# Substitutions in a minibinder for 6-carboxy-5,6,7,8-tetrahydropterin synthase

The target was 6-carboxy-5,6,7,8-tetrahydropterin synthase.

Target sequence: MSISVTLSFRWPMGHRILGLEGEGSKCRNIHGHNWTADVELPNDDGELEFGEVKRALGDWIEGVLDHGFLVEDSDPFRAYLMEHELKHYTIVGPPTTEAVCELLAHQCHRLLHVSPLKVHVLEGYRNAATWYQDVTLKGFR

Starting binder sequence: QTIIIDFDELLEAFKQRFGDASLEDFLKFLEAFFSQLKGLPPNILKAFLKAFRYLYENDEDDEDEDEEFQLTLKKGGKEHRFIFRKKR

Structure prediction before any mutation:
């Protein structure tokens, strides 16, 4: 018998993906979406404090990602964002929907000391990615 | 199996019968209500009460904010989902 809780978060955020070959070149343009993340956390003992989780993850998303730009470390646009004091968060590698899943799973571990069972991210209405603890944990960097 | 739990309906029903009461009185009412459910494990009841505490404590300042979350119970290869809904 197991118990889990799924909490949802929504925020607007810009991004772009450089280095795409051929047909993917539209994603190199600066653009944004209304992002949705569903985060499933273990709660087998029923002790999970919902307010602490919502505050920890929600405040981090609001303070760090919300109305900002998710930028690759090597993206030249990062220098512009820094120079003009525009809100951004830097990651290593392309800021894909999958990268957002991994980022949120990492924040669950960092902020809550819990590895989520599942993180599901929607990029607008059509693009989605899912991270699973038991499949991705061995490959997670 | 999915069960929808409407926080606003439960709170309103409680207030109609008992008037304005404390969070602890509301939680005691809910505990008595859910304890009548056959086969409800103590850890599930604990999770329900924490869910209602959270929703109650966030009811004061966000009059127009909808909130919904899900508790999932997996037992014997079966999945039971409880969707807690707060609607304005």
């Amino acid at each position: 018998m197991s118990i889990s809780v799924t909490l949802s978060f929504r925020w607007p955020m810009g991004h772009r993906i450089l280095g795409l070959e051929g047909e993917g070149s539209k994603c190199r343009n600066i653009h944004g979406h209304n992002w949705t993340a569903d985060v499933e956390l273990p709660n087998d003992d029923g002790e999970l404090e919902f307010g602490e989780v919502k505050r920890a993850l929600g405040d981090w998303i609001e303070g760090v990602l919300d109305h900002g730009f998710l930028v690759e470390d090597s993206d030249p646009f990062r220098a512009y964002l820094m120079e003009h004091e525009l809100k951004h968060y830097t990651i290593v590698g392309p800021p894909t929907t999958e990268a957002v899943c991994e980022l949120l799973a990492h924040q669950c571990h960092r902020l809550l000391h819990v590895s989520p069972l599942k993180v599901h991210v929607l990029e607008g209405y059509r693009n989605a990615a899912t991270w699973y603890q038991d499949v991705t944990l061995k490959g997670f960097r | 199996q999915t069960i929808i739990i409407d926080f606003d309906e439960l709170l309103e029903a409680f207030k109609q019968r008992f008037g304005d009461a404390s969070l602890e009185d509301f939680l005691k009412f809910l505990e008595a209500f859910f304890s009548q459910l056959k086969g409800l494990p103590p850890n599930i009841l604990k999770a329900f009460l924490k869910a209602f505490r959270y929703l109650y404590e966030n009811d004061e300042d966000d009059e127009d904010e909808d909130e919904e979350f899900q508790l999932t119970l997996k037992k014997g290869g079966k999945e039971h989902r409880f969707i807690f809904r707060k609607k304005r």

All structures and effects described here were computed, and none was measured experimentally.

## 1. A47E and F69S

The binder substitutions A47E and F69S were predicted to impair binding severely, and no reliable complex was obtained. A47, in binder helix 3, had grazed target N43, G46 and F50, while F69, in strand 2, had rested against target L7 and F50. Crowding by glutamate or the loss of a hydrophobic side chain could each have been responsible.

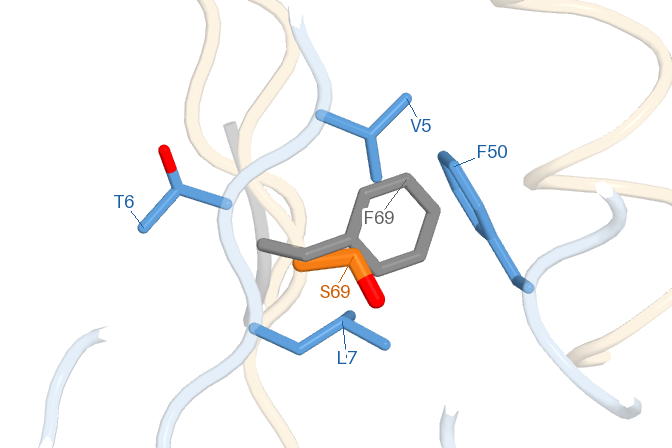
F69S beside target V5, T6, L7 and F50, with the old side chain gray, the new one orange and target residues blue. Here and below, any dashes link polar atoms that lie close in one sampled model; the text counts only contacts that most of the models share.

## 2. Y54Q and E67D

With Y54Q and E67D, the modelled interface deteriorated. The helix 3 tyrosine had covered target F50, G51 and K54, whereas glutamine offered only a hydrogen bond to the G51 backbone. In strand 2, the shorter aspartate lost the salt bridge from E67 to target K54. Either loss may have contributed.

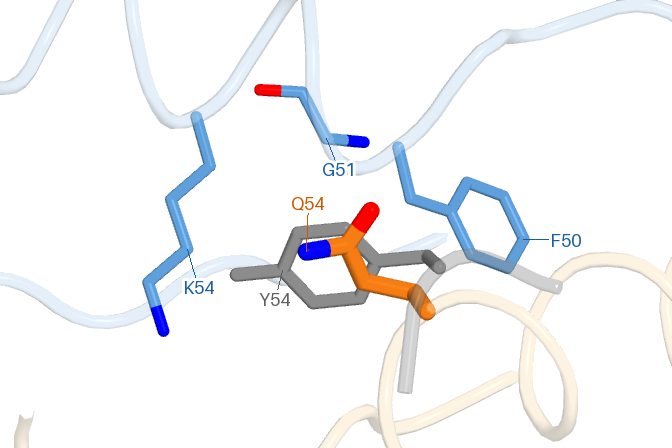
Y54Q with target F50, G51 and K54.

## 3. A47K and L73F

The predicted effect of A47K with L73F was strongly negative, leaving no credible binding arrangement. Both substitutions added bulk, one at the alanine near target G46 and the other at the strand 2 leucine touching target M1. Steric crowding was plausible at either site.

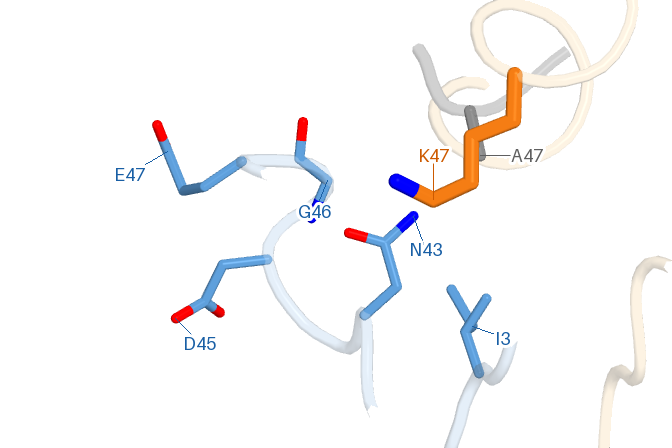
A47K with target I3, N43, D45, G46 and E47.

## 4. N43Q and F69L

The mutant carrying N43Q and F69L ranked better and became the working design. In helix 3, N43 had contacted target I3 and D45 and hydrogen-bonded to the D44 backbone; the longer glutamine instead lay against M1, D44 and D45. L69 preserved the hydrophobic contacts with target L7 and F50. Binder L73 gained target I3, while binder L71 lost F50. The benefit could not be assigned to either substitution alone.

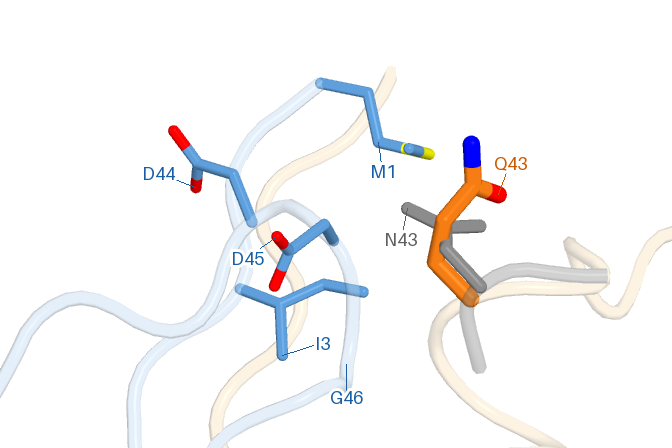
N43Q with target M1, I3, D44, D45 and G46.

## 5. L73D and K75F

L73D and K75F, both in strand 2, were predicted to be highly damaging. Leucine had nestled against target M1 and I3, which aspartate only brushed, and binder Q43 lost target D44. F75 met M1 more closely than lysine had, but this apparently could not offset a charge placed beside nonpolar side chains.

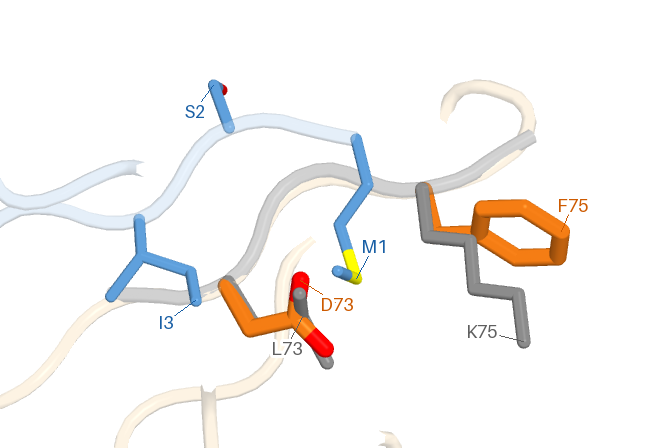
L73D and K75F with target M1, S2 and I3.

## 6. L69V and L73I

L69V and L73I were predicted to be tolerated, with no clear gain, and were not retained. V69 still contacted target L7 and F50, and I73 still contacted M1 and I3. Both strand positions thus appeared to accept another branched aliphatic side chain.

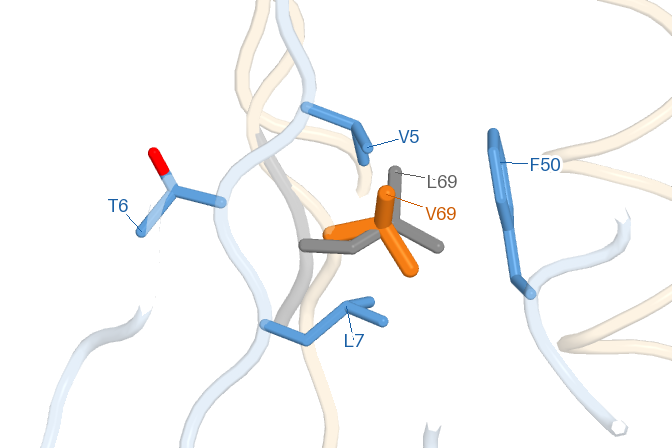
L69V with target V5, T6, L7 and F50.

## 7. P41L and Q43I

The modelled interface deteriorated sharply with P41L and Q43I. Loop residue 41 kept its contact with target M1, but I43 traded M1 and D44 for I3 while staying on D45. Binder I44 and L73 both lost target I3, and binder K46 lost its packing against E47, although other contacts formed. Removing the rigid proline or the polar amide may have disturbed the seating of helix 3.

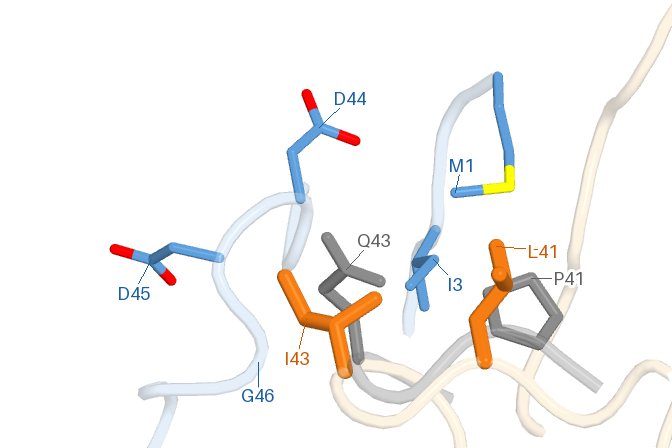
Q43I and P41L with target M1, I3, D44, D45 and G46.

## 8. Q43V and A47G

The Q43V and A47G mutant ranked worse. Like isoleucine, V43 touched target I3 and D45 rather than M1 and D44, and G47 kept only a faint contact with target F50. Binder K46 gained a hydrogen bond to the target D45 backbone but no longer lay against E47. Valine and glycine both favor helices less than the residues they replaced, which may have contributed.

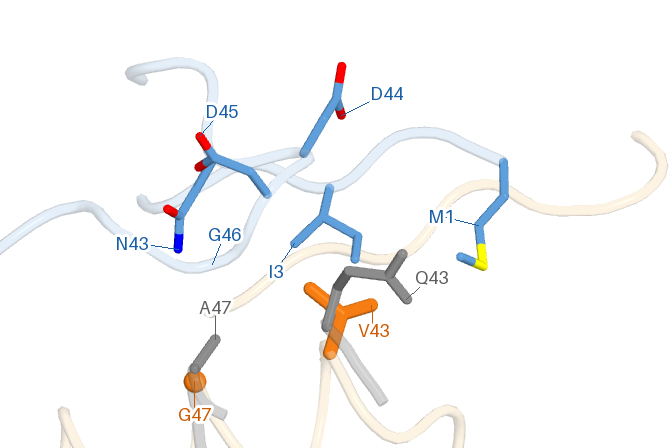
Q43V and A47G with target M1, I3, N43, D44, D45 and G46.

## 9. A51I and E65Q

The predicted effect of A51I and E65Q was neutral, so the working design stood. In helix 3, isoleucine contacted target F50 just as alanine had, suggesting room for a larger nonpolar group. Loop residue 65, previously without a lasting contact, merely grazed target K54 as glutamine.

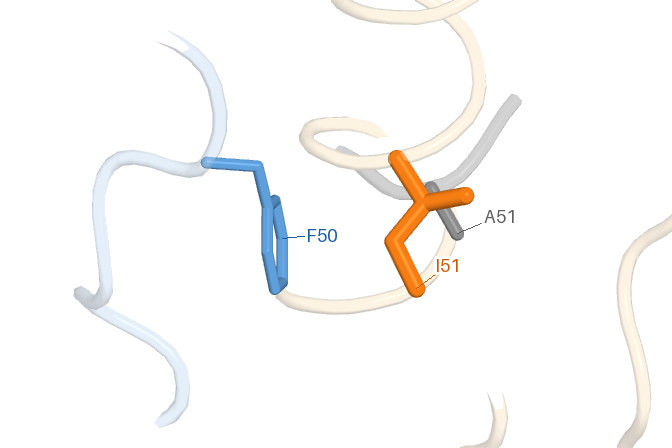
A51I with target F50.

## 10. Q43R and E67R

Q43R with E67R ranked about level with the working design and was not kept. R43 hydrogen-bonded to the backbones of target M1 and D44 and rested on D45, engaging the same residues as glutamine. E67 had been only loosely associated with target K54 in the working design, and R67 found no stable partner. A long polar residue appeared to suit position 43, although opposing effects could have cancelled.

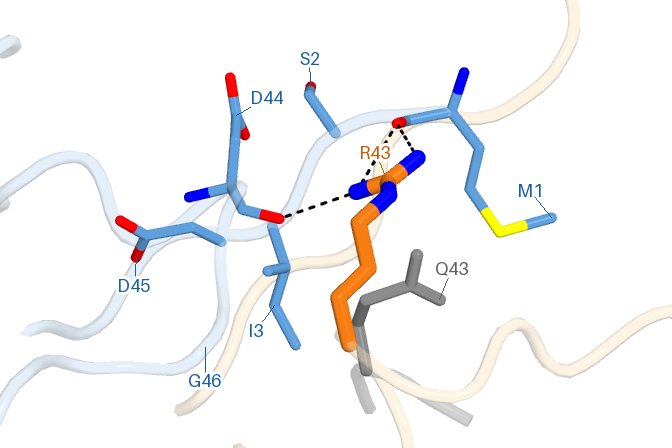
Q43R with target M1, S2, I3, D44, D45 and G46.

## 11. E65R and L71Y

E65R and L71Y were predicted to impair binding. R65 made only a glancing approach to target R10, which carries the same charge. In strand 2, Y71 kept the leucine's contact with target V5, but binder Q43 lost M1 and binder Y54 lost K54. The larger ring may have displaced the neighboring helix.

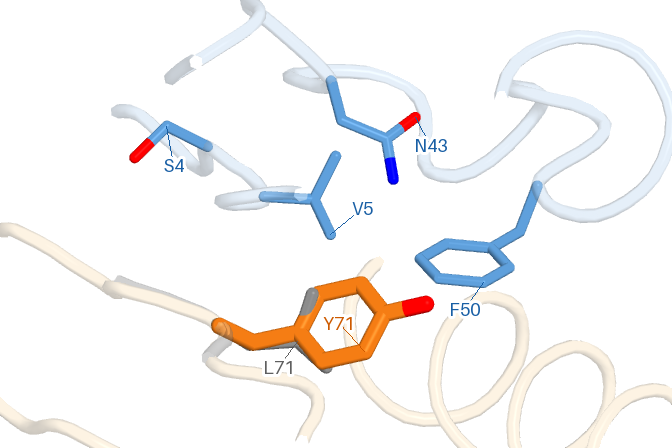
L71Y with target S4, V5, N43 and F50.

## 12. I44A and E68I

The modelled interface was rated essentially the same with I44A and E68I, which were not adopted. Shortening I44 in helix 3 nearly removed its contact with target I3, and strand residue 68 engaged the target in neither form. Binder Q43 also lost target M1 and D44, and binder L73 lost I3. The contacts did not explain why these losses were tolerated.

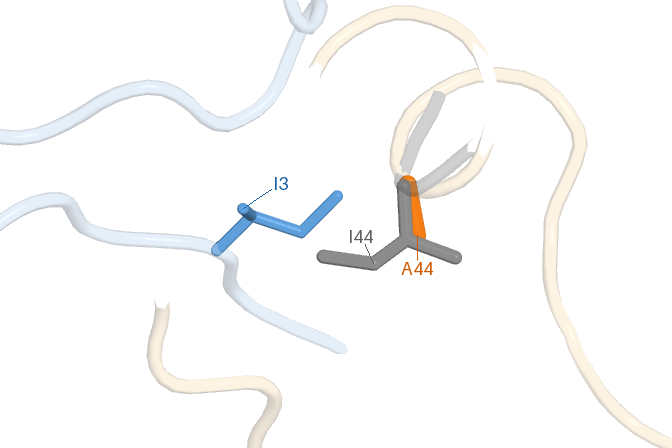
I44A with target I3.

## 13. Q43P and L73K

The predicted effect of Q43P and L73K was negative. Proline, which lacks a backbone NH, kept only target D45 from the glutamine's partners. K73 still touched target M1 but lost I3. As with aspartate, a charged residue seemed a poor match for this nonpolar patch, though the proline may have shared the blame.

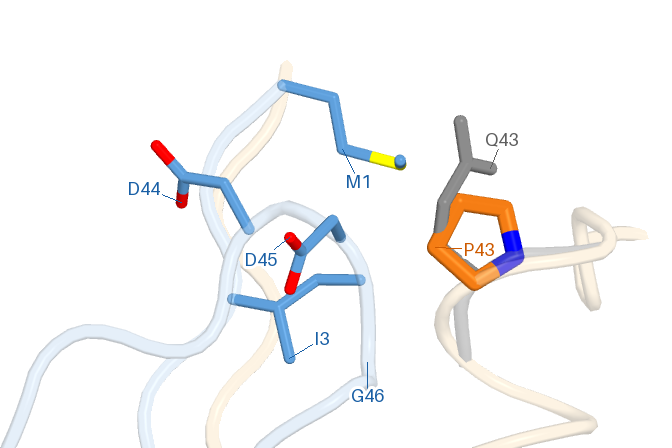
Q43P with target M1, I3, D44, D45 and G46.

## 14. K50N and K74Q

K50N and K74Q left predicted binding about unchanged and were set aside. K50, in helix 3, had lain along target G46 and E47 and formed a salt bridge with E49. Asparagine instead hydrogen-bonded to the G46 backbone and touched F50, perhaps compensating. Q74 preserved the strand pairing with target S2, as expected for a bond between backbones.

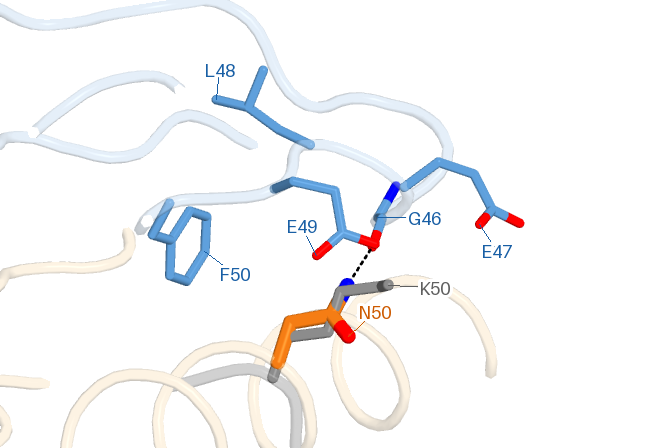
K50N with target G46, E47, L48, E49 and F50.

## 15. Q70T and L71V

The Q70T and L71V mutant ranked similarly to the working design and did not replace it. T70 maintained the backbone hydrogen bond to target T6. V71 only skimmed target I3, S4 and V5, where leucine had sat firmly against V5. Both new residues favor β-strands, which may have balanced the looser packing.

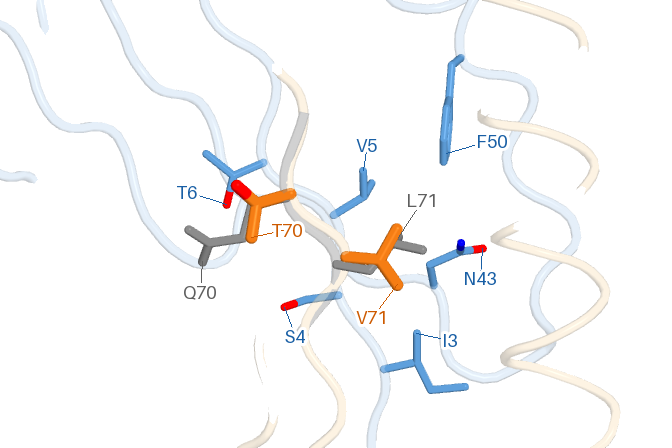
L71V and Q70T with target I3, S4, V5, T6, N43 and F50.

## 16. Q70T and K86Q

Q70T with K86Q was predicted to be advantageous, and both entered the working design. T70 again paired with the target T6 backbone, while residue 86, in strand 3, had no persistent target contact before or after. The contacts did not account for the gain. Threonine may have steadied the pairing strand, but it had brought no net benefit alongside L71V, so a role for K86Q remained possible.

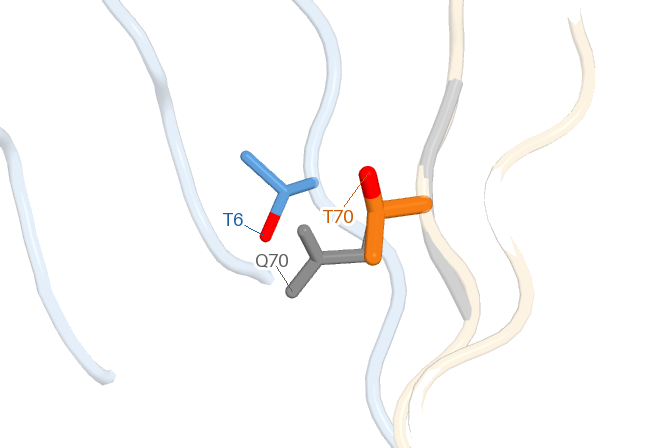
Q70T with target T6.

## 17. Q43H and K75M

With Q43H and K75M, the modelled interface deteriorated, and both were discarded. Histidine retained target D45 but lost M1 and D44, while M75 met M1 more closely than lysine had. Binder K50 lost target G46 and gained a hydrogen bond to the E47 backbone. The ring may have lacked the flexible reach of glutamine or arginine.

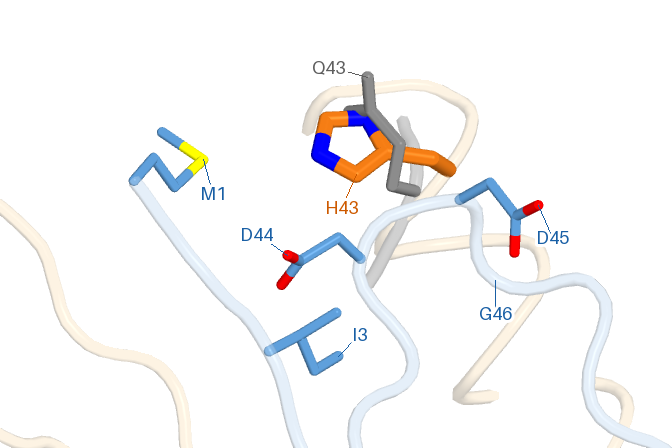
Q43H with target M1, I3, D44, D45 and G46.

## Final design and interface preferences

The best design overall was mutant 16, which carried N43Q, F69L, Q70T and K86Q. It ranked far better than the starting binder, and its interface was predicted with confidence.

Final binder sequence: QTIIIDFDELLEAFKQRFGDASLEDFLKFLEAFFSQLKGLPPQILKAFLKAFRYLYENDEDDEDEDEELTLTLKKGGKEHRFIFRQKR

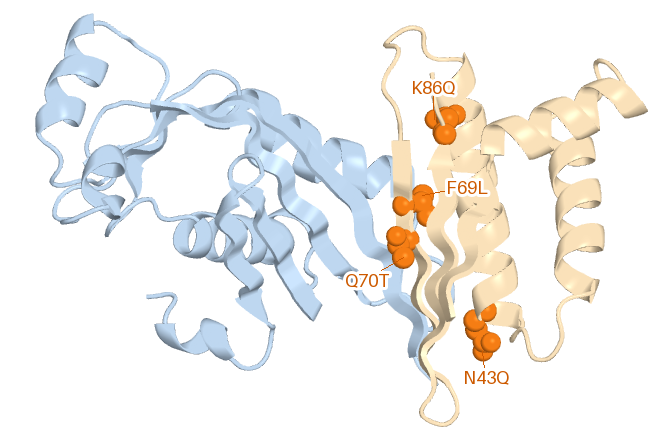
The whole final complex, with the target pale blue, the binder pale orange and side chains that differ from the start as orange spheres.

Because substitutions were made in pairs, preferences at single positions remained inferences. The predictions favored a binder strand whose residues 70, 72 and 74 paired with the backbones of target T6, S4 and S2. Between and beside these, they favored aliphatic side chains: leucine or valine at 69 for target L7 and F50, the same at 71 near V5, and leucine or isoleucine at 73 for M1 and I3.

Along helix 3, the predictions favored glutamine or arginine at 43, spanning target M1, D44 and D45, together with alanine at 47 and tyrosine at 54 over target F50, G51 and K54. Binder K46, K50 and E67 formed salt bridges with target E47, E49 and K54, respectively, although the last two appeared dispensable. Positions 44 and 51 accepted either alanine or isoleucine.

The substitutions to avoid, each seen only in mutants that ranked worse, were charged or aromatic residues at 73, serine at 69, tyrosine at 71, and charged residues or glycine at 47. The same held for isoleucine, valine, proline or histidine at 43, and for replacing P41 or Y54. Added hydrophobic contact with target M1 from position 75 did not rescue either mutant that carried it.